# A nanobody against a DUF6455 domain-containing protein

Let's begin with the surface the binder covered: a mostly helical patch, mixing hydrophobic and charged side chains, on a DUF6455 domain-containing protein from Rhodobacterales.

The target sequence was: MSDRETLRRHAGLVDKMATTLGVDLQEVAIEGSLRFDEISDAVLRCAECPNPGHCEAFLARYPAASKAPEYCRNTELLSRLIP

The starting nanobody, 126 residues long, was: EVQLVESGGGLVQPGGSLRLSCAASGRSISDLDIAWYRQAPGKGRELVAGITLLGIILYADSVKGRFTISRDNAKNTLYLQMNSLRPEDTAVYYCVAIASYGSYRAPLRRDREDYWGQGTLVTVSS

This is the structural model for those sequences.
């Protein structure tokens, strides 16, 4: 999988995980609650995830959740943004 | 260190267009998270549009479909094409770049550097 293809996949996973937790990443970035560079950091952390398949299954099974799976490398960021 | 110089602001009638430029020096624009912010009189600064170092593009809802952000890596320049301008777009527009020193794995605990240009004024008035 190419670097760009991997980043695209993981950008989608970060966005979907945030949405599942009730967070609109674009809106929180515009409001100033999420710094612009933190989006790049989140995608790069997600790209290092050893279990993207489990993440995809989790997101497919649960349209809403109160927290991310424990293996998620963005748990700290997302918990700060959950309303 | 990064230096940013905005240009292209001015007075324009509603419905008009302007193109803002931000010439960067010191580092390659392709290695930065870079964006346009604006500040209207009496208000705080707000994100208008940005390009992350990964190529992800964001727009504020108020400018979607009217503004286009782009960059020219060869000229090390960020652009904002502003079409269908409205009086509420009146503001000082700032180019902002964010760079981390050293390592991608360095903690982001207040060690990153935000670089701001001096701003360029856009006035939309009949």
């Amino acid at each position: 999988m190419s670097d760009r293809e991997t980043l695209r996949r993981h950008a989608g996973l970060v966005d979907k995980m945030a949405t599942t937790l009730g967070v609109d990443l674009q809106e929180v970035a515009i409001e100033g609650s999420l710094r612009f560079d933190e989006i790049s950091d989140a995608v790069l952390r997600c790209a290092e995830c050893p279990n993207p398949g489990h993440c995809e299954a989790f997101l497919a099974r649960y349209p809403a959740a109160s927290k991310a799976p424990e293996y998620c490398r963005n748990t700290e960021l997302l918990s700060r943004l959950i309303p | 260190e990064v230096q940013l110089v905005e240009s292209g602001g001015g007075l324009v009638q509603p419905g008009g267009s302007l193109r803002l430029s931000c010439a960067a020096s010191g580092r390659s624009i392709s290695d930065l998270d870079i964006a346009w912010y604006r500040q209207a009189p009496g208000k705080g600064r707000e994100l208008v549009a940005g390009i992350t170092l990964l190529g992800i593009i964001l727009y504020a809802d108020s400018v979607k479909g009217r503004f286009t952000i782009s960059r020219d890596n060869a000229k090390n320049t960020l652009y904002l094409q502003m079409n269908s301008l409205r009086p509420e777009d009146t503001a000082v527009y700032y180019c902002v770049a964010i760079a981390s020193y050293g390592s991608y794995r360095a903690p982001l605990r207040r060690d990153r550097e935000d670089y701001w240009g001096q701003g360029t004024l856009v006035t939309v008035s009949s």

All structures and binding effects here were computed, not measured, and may be mistaken. A script chose the changes and applied them to the best design so far, which I'll call the template. Residues are numbered sequentially along each chain, without an antibody numbering scheme.

## 1. T52L/L54N/D114N

Our first candidate, T52L/L54N/D114N, was a predicted regression from the starting template. In the binder's CDR2 loop it swapped a hydroxyl for a hydrophobic group and a leucine for an amide, while CDR3 lost a negative charge. Neither design could be placed reliably on the target, so contacts offered no explanation.

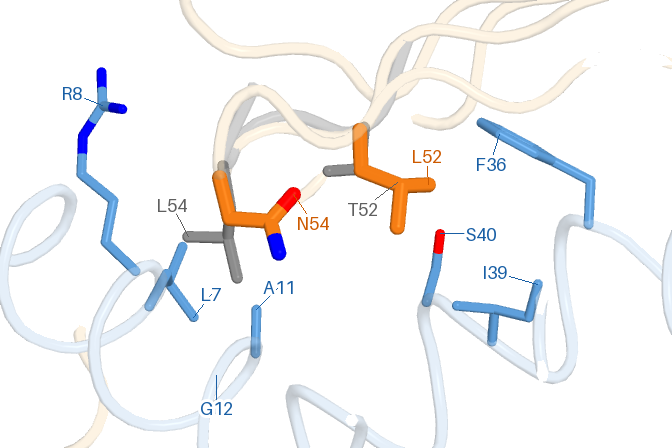
L54N and T52L near target Leu7, Phe36, Ile39 and Ser40, with the old binder laid onto the new pose, old side chains gray, new ones orange and target residues blue. Only one of the repeated predictions is pictured each time, with dashes for its possible hydrogen bonds; a bond that most other predictions lack is treated as absent in the text.

## 2. R105Y/R112D

The takeaway for R105Y/R112D was that predicted binding deteriorated. CDR3 traded two positive charges for an aromatic ring and an acid. That might have suited the target's acidic residues poorly, but without a trustworthy pose this remained a guess.

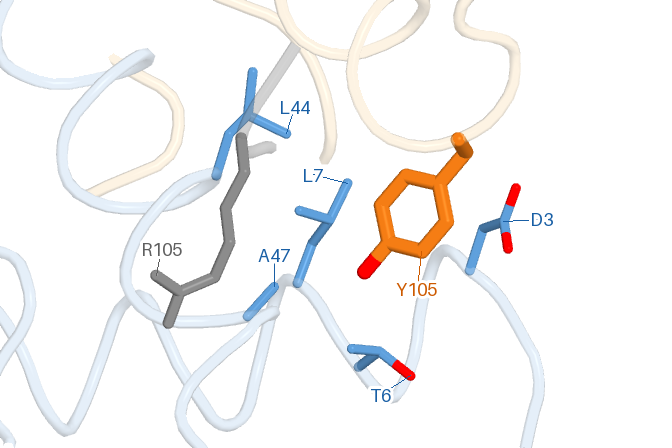
R105Y near target Asp3, Leu7 and Leu44, with the old binder laid onto the new pose.

## 3. I51M/L53T

Carrying I51M/L53T, the binder formed a weaker modelled interaction than the template did. In CDR2, a branched side chain became a flexible methionine, and a leucine became a smaller, polar threonine. The placement stayed too uncertain to say why this hurt.

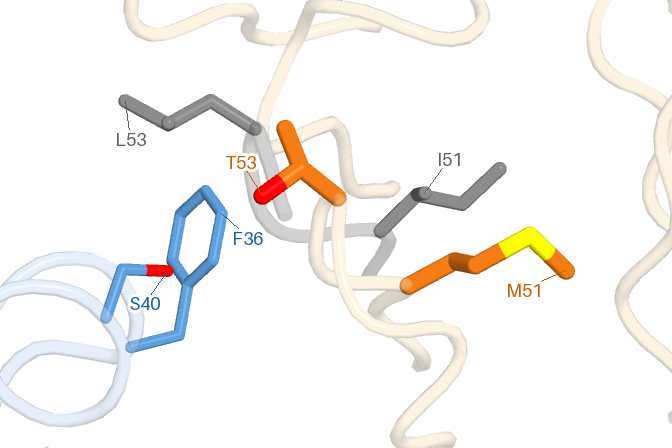
L53T and I51M, with target Phe36 and Ser40.

## 4. I51W/R112E

For the I51W/R112E candidate, the interface was predicted to bind worse. It put a bulky ring into CDR2 and reversed a charge in CDR3. Again there were no dependable contacts to interpret.

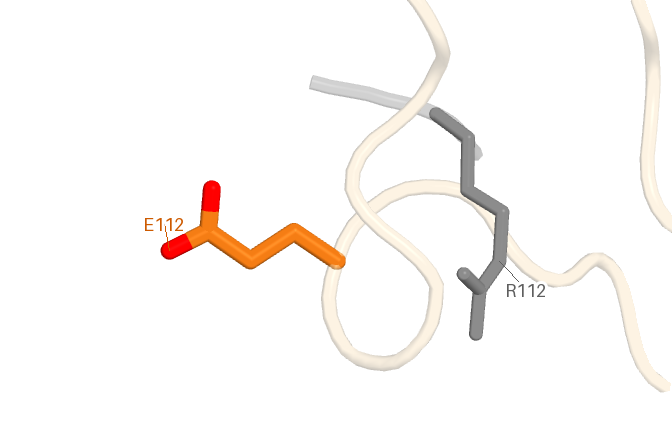
R112E, with the old binder laid onto the new pose and no target residue close enough to draw.

## 5. A35G/L58K

Computed binding under A35G/L58K was impaired. The binder lost a methyl group in CDR1 and exchanged a hydrophobic side chain for a charged one in CDR2. With the pose unresolved, the cause was unclear, and the starting design remained the template.

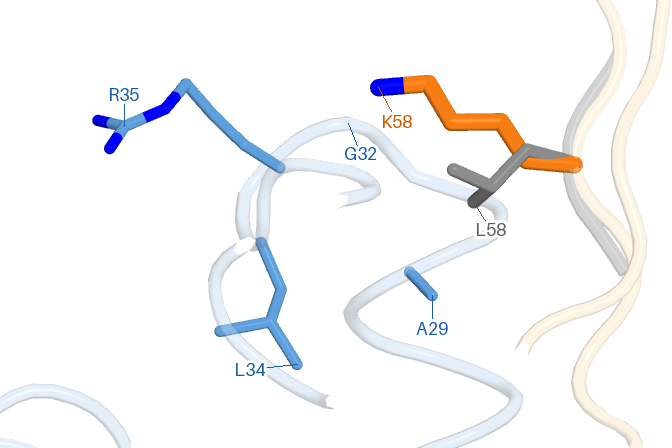
L58K near target Ala29, Leu34 and Arg35, with the old binder laid onto the new pose.

## 6. I98V

Predicted affinity following I98V turned out higher. Where the isoleucine design had no settled position, this one docked convincingly, with Val98 of CDR3 resting against target Phe36 and Asp37.

Valine keeps isoleucine's branched shape but is one carbon smaller, so I'd infer that the trim let the binder sit more snugly around the target's aromatic ring. I98V was carried forward.

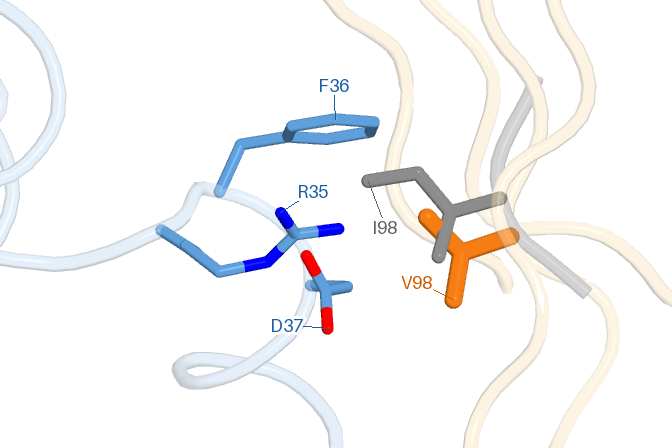
I98V, with target Arg35, Phe36 and Asp37.

## 7. A35M

Next came A35M, a large predicted step back from the template. Binder Ala35 had nestled against target Phe36, and with methionine there, the well-defined pose was gone. As a lone change, it was especially informative: the likely reading was that the ring left room for a methyl group but not for a long side chain.

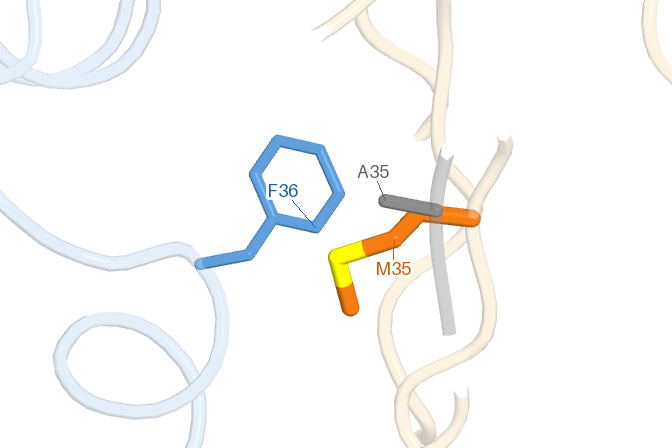
A35M, with target Phe36.

## 8. A35I/V96W

For A35I/V96W, the message was that modelled binding deteriorated sharply. Binder Ala35 had lain against target Phe36, and Val96 had grazed the same ring. Enlarging both left no reliable placement, plausibly through crowding, though their effects could not be separated.

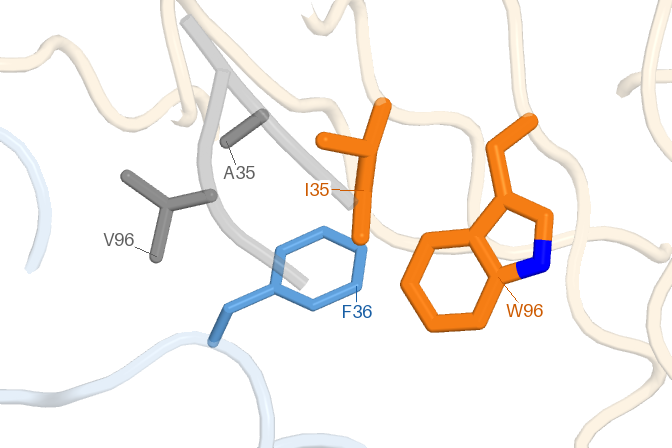
A35I and V96W, with target Phe36.

## 9. I56V/R110K/R112Y

With I56V/R110K/R112Y, the predicted interaction was far weaker than the template's. Binder Arg112 had formed salt bridges with target Asp37 and Asp41, despite lying near target Arg35. Binder Ile56 had only brushed target Gln26 and Ile39, and binder Arg110 had no lasting partner.

The candidate could not be docked with confidence. Losing a positive charge beside those acids was a reasonable suspect, but it was not tested alone.

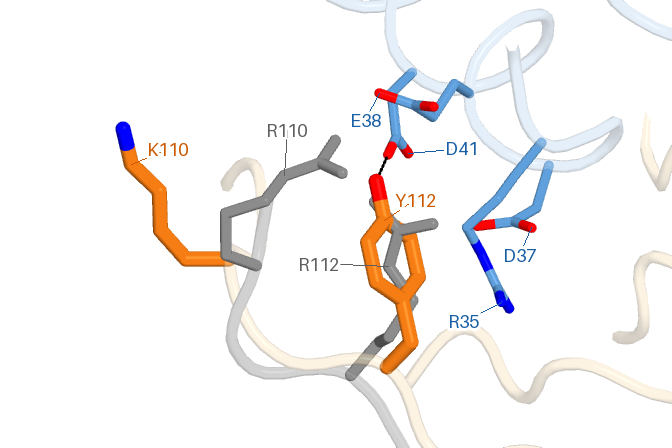
R112Y and R110K, with target Arg35, Asp37, Glu38 and Asp41.

## 10. Y101K/L108Y

The Y101K/L108Y interface was computed to bind about the same as the template's. Binder position 101 made no consistent contact before or after. Binder Leu108 had lightly touched target Arg45, Leu77 and Arg80, and tyrosine gave up those contacts, suggesting that they contributed little here. Neither change was kept.

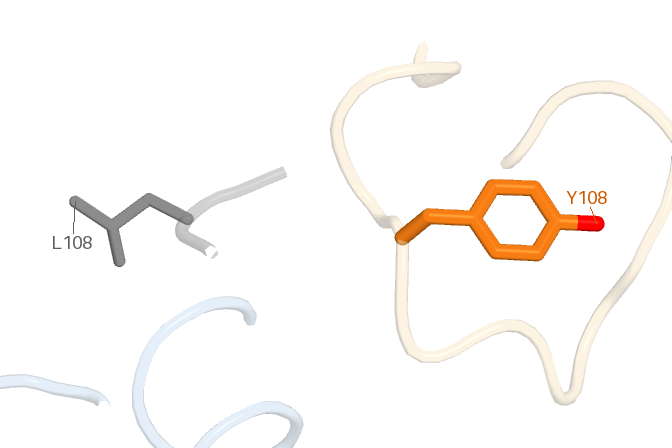
L108Y, with the old binder laid onto the new pose and no target residue near enough to show.

## 11. L108V/R110K/D114L

Under L108V/R110K/D114L, predicted binding was impaired, and the pose became uncertain. In the binder, Leu108 had made only glancing contacts and Arg110 no steady ones, but Asp114 had formed a salt bridge with target Arg35. Leucine cannot make that pairing, which may have explained the loss, although no candidate isolated it.

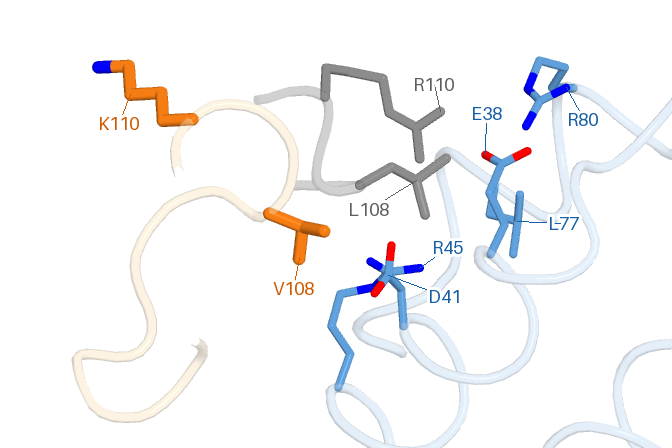
L108V and R110K near target Glu38, Asp41, Arg45 and Leu77, with the candidate laid onto the earlier pose.

## 12. I34P/Y101K

Expected affinity after I34P/Y101K came out far lower, with no dependable pose. Binder Ile34 had only skimmed target Phe36, and Y101K had been tolerated in candidate 10. Suspicion therefore fell on the proline, which restricts the backbone and could have displaced the binder's neighbouring Ala35.

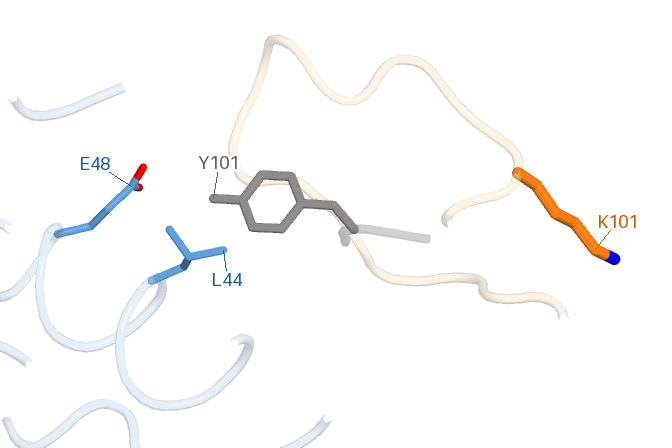
Y101K near target Leu44 and Glu48, with the candidate laid onto the earlier pose.

## 13. L54Y

L54Y brought essentially no predicted change from the template. Binder Leu54 had sat against target Ser40 and Val43, and the larger tyrosine also reached target Leu7 and Leu44. There was apparently room for a ring here, but touching more surface brought no clear benefit, and leucine stayed.

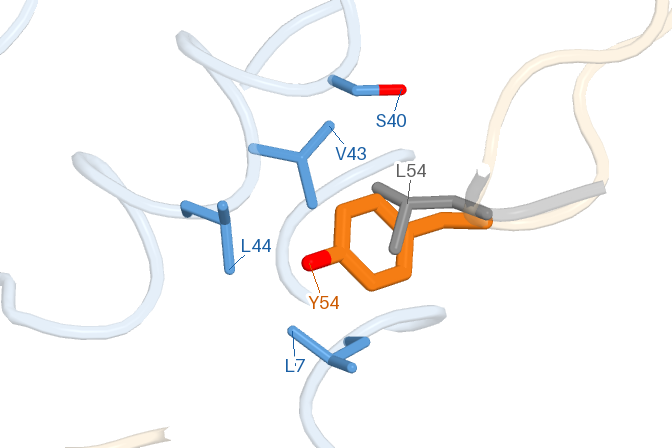
L54Y, with target Leu7, Ser40, Val43 and Leu44.

## 14. I34T/Y59N

The takeaway for I34T/Y59N was that computed binding improved. Before and after, binder position 34 grazed target Phe36 and binder position 59 grazed target Ile30. Both side chains became smaller and more polar, but the contacts did not explain the gain. Both changes joined the template.

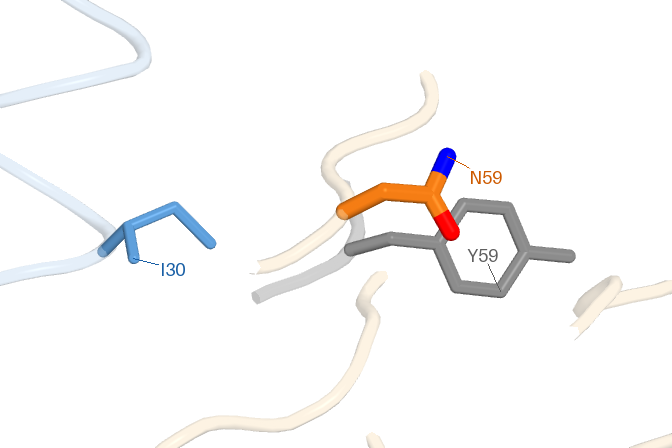
Y59N, with target Ile30.

## 15. D33S/L53E/G102R

Carrying D33S/L53E/G102R, the binder formed a stronger predicted interaction than the template. Binder Ser33 stayed against target Phe36 and Asp37 but lost the aspartate's hydrogen bond to target Ser40. Binder Glu53 only brushed target Ser40 and Leu44, where leucine had pressed on that serine. The new Arg102 found no steady partner.

Elsewhere, binder Thr52 gained contact with target Phe36 and a hydrogen bond to target Ser40. Binder Ile56 settled onto target Ile39, while binder Tyr104 lost its packing against target Leu44. Removing an acid beside target Asp37 may have eased repulsion and let CDR2 reseat, but the credit belonged to the set. All three changes were kept.

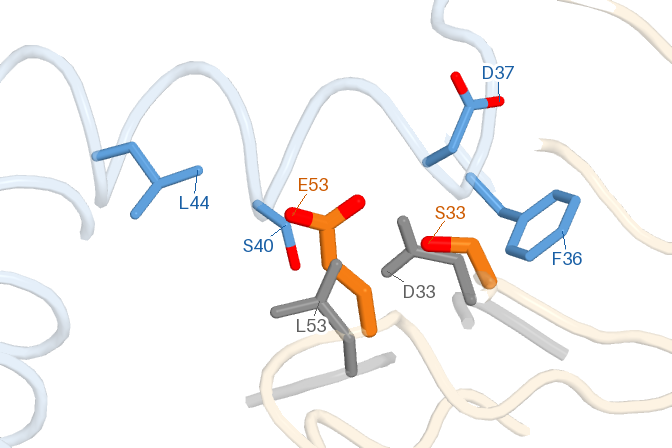
D33S and L53E, with target Phe36, Asp37, Ser40 and Leu44.

## 16. A35L/S100P

For A35L/S100P, the modelled interface bound far worse and lost its clear placement. Binder Ala35 had still rested on target Phe36, whereas binder Ser100 had no stable contact. Leucine probably crowded the ring, as suspected for methionine, though proline might also have distorted CDR3.

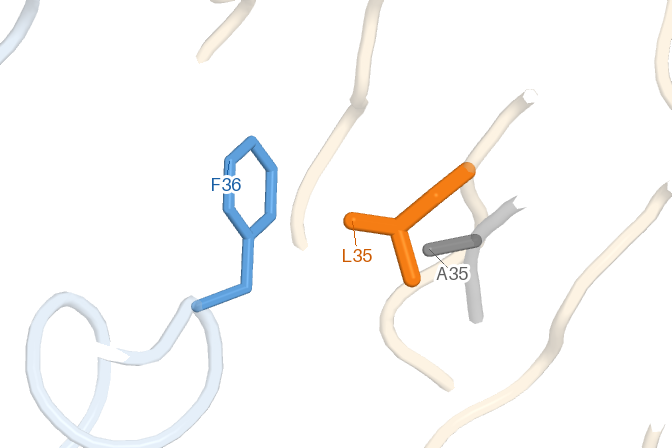
A35L, with target Phe36.

## 17. A35D/L108D

Predicted binding under A35D/L108D was severely impaired, and no credible pose remained. A35D put a larger, charged group where the binder had met target Phe36. In this template, binder Leu108 had also lain against target Arg45 and Arg73, with a backbone hydrogen bond to the former. Burying a charge against a hydrophobic ring is costly, but either change could have contributed.

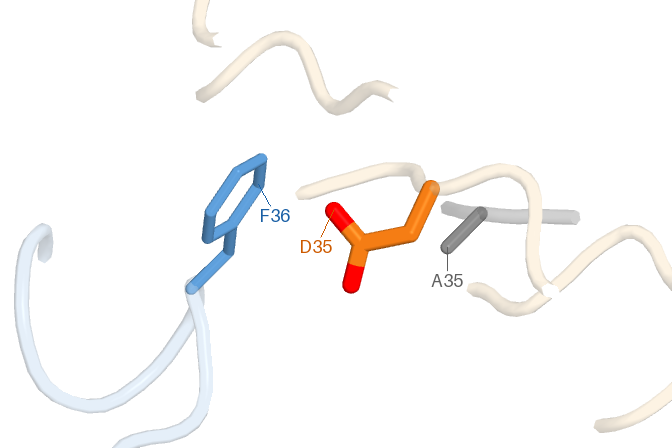
A35D, with target Phe36.

## 18. R110Y/D111G

Computed affinity following R110Y/D111G turned out higher. Binder Arg110 had by now formed a salt bridge with target Asp41, and tyrosine made no steady contact in its place. Binder position 111 had no regular partner either way.

Around them, binder Arg112 lost its bridges to target Asp37 and Asp41, while binder Arg102 gained one to Asp41. Binder Glu53 closed onto target Ser40, though near the like charge of target Asp41. Perhaps glycine's flexibility let CDR3 present its arginines differently, but this mixed exchange did not fully explain the gain. Both changes were kept.

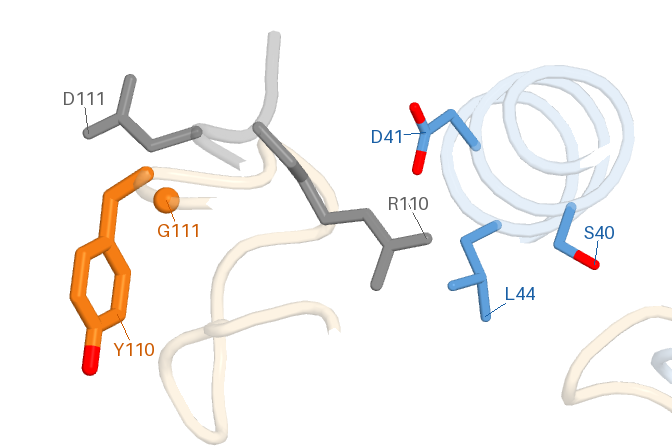
R110Y and D111G, with target Ser40, Asp41 and Leu44.

## What this target wanted from a binder

Candidate 18 was the best overall, with a confidently modelled interface and far better predicted binding than the start. It carried D33S/I34T/L53E/Y59N/I98V/G102R/R110Y/D111G.

Its sequence was: EVQLVESGGGLVQPGGSLRLSCAASGRSISDLSTAWYRQAPGKGRELVAGITELGIILNADSVKGRFTISRDNAKNTLYLQMNSLRPEDTAVYYCVAVASYRSYRAPLRYGREDYWGQGTLVTVSS

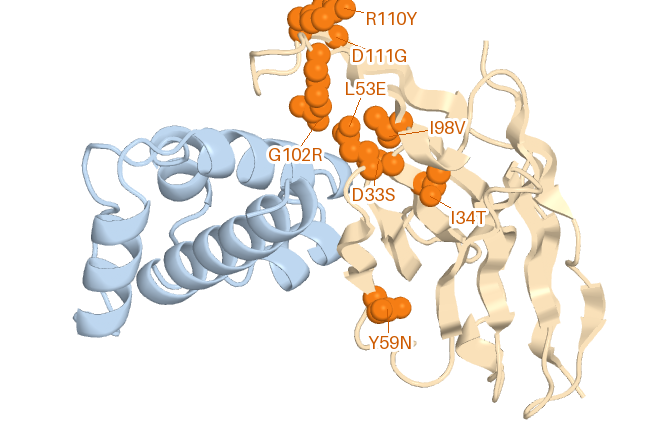
The whole final complex, with the target pale blue, the binder pale orange and side chains that differ from the start as orange spheres.

Above all, the predictions favored a close fit around target Phe36. Binder Ser33, Ala35, Tyr37, Thr52, Leu58 and Val98 surrounded that ring. The clearest evidence, from single changes, was for compact side chains: alanine over methionine at 35, and valine over isoleucine at 98.

Beside this, the favored design laid hydrophobic groups along the target's helices: binder Leu54 on target Val43 and Leu44, binder Ile56 and Leu58 on target Ile39, and framework Leu47 and Ala60 on target Ile30. Hydrogen bonds joined binder Thr52 to target Ser40 and the backbone of binder Ile57 to target Gln26, while binder Pro107 covered target Leu44, Arg45 and Glu48.

In CDR3, the predictions favored complementary charges. Binder Arg109 paired with target Asp37 and Asp41, binder Arg102 with target Asp41, and binder Asp114 with target Arg35. Which arginines served the acids could vary.

What the predictions argued against most consistently was replacing binder Ala35, since every candidate that did so fared worse. More tentatively, because those changes came with others, they discouraged proline at binder positions 34 and 100 and the loss of the acid at 114.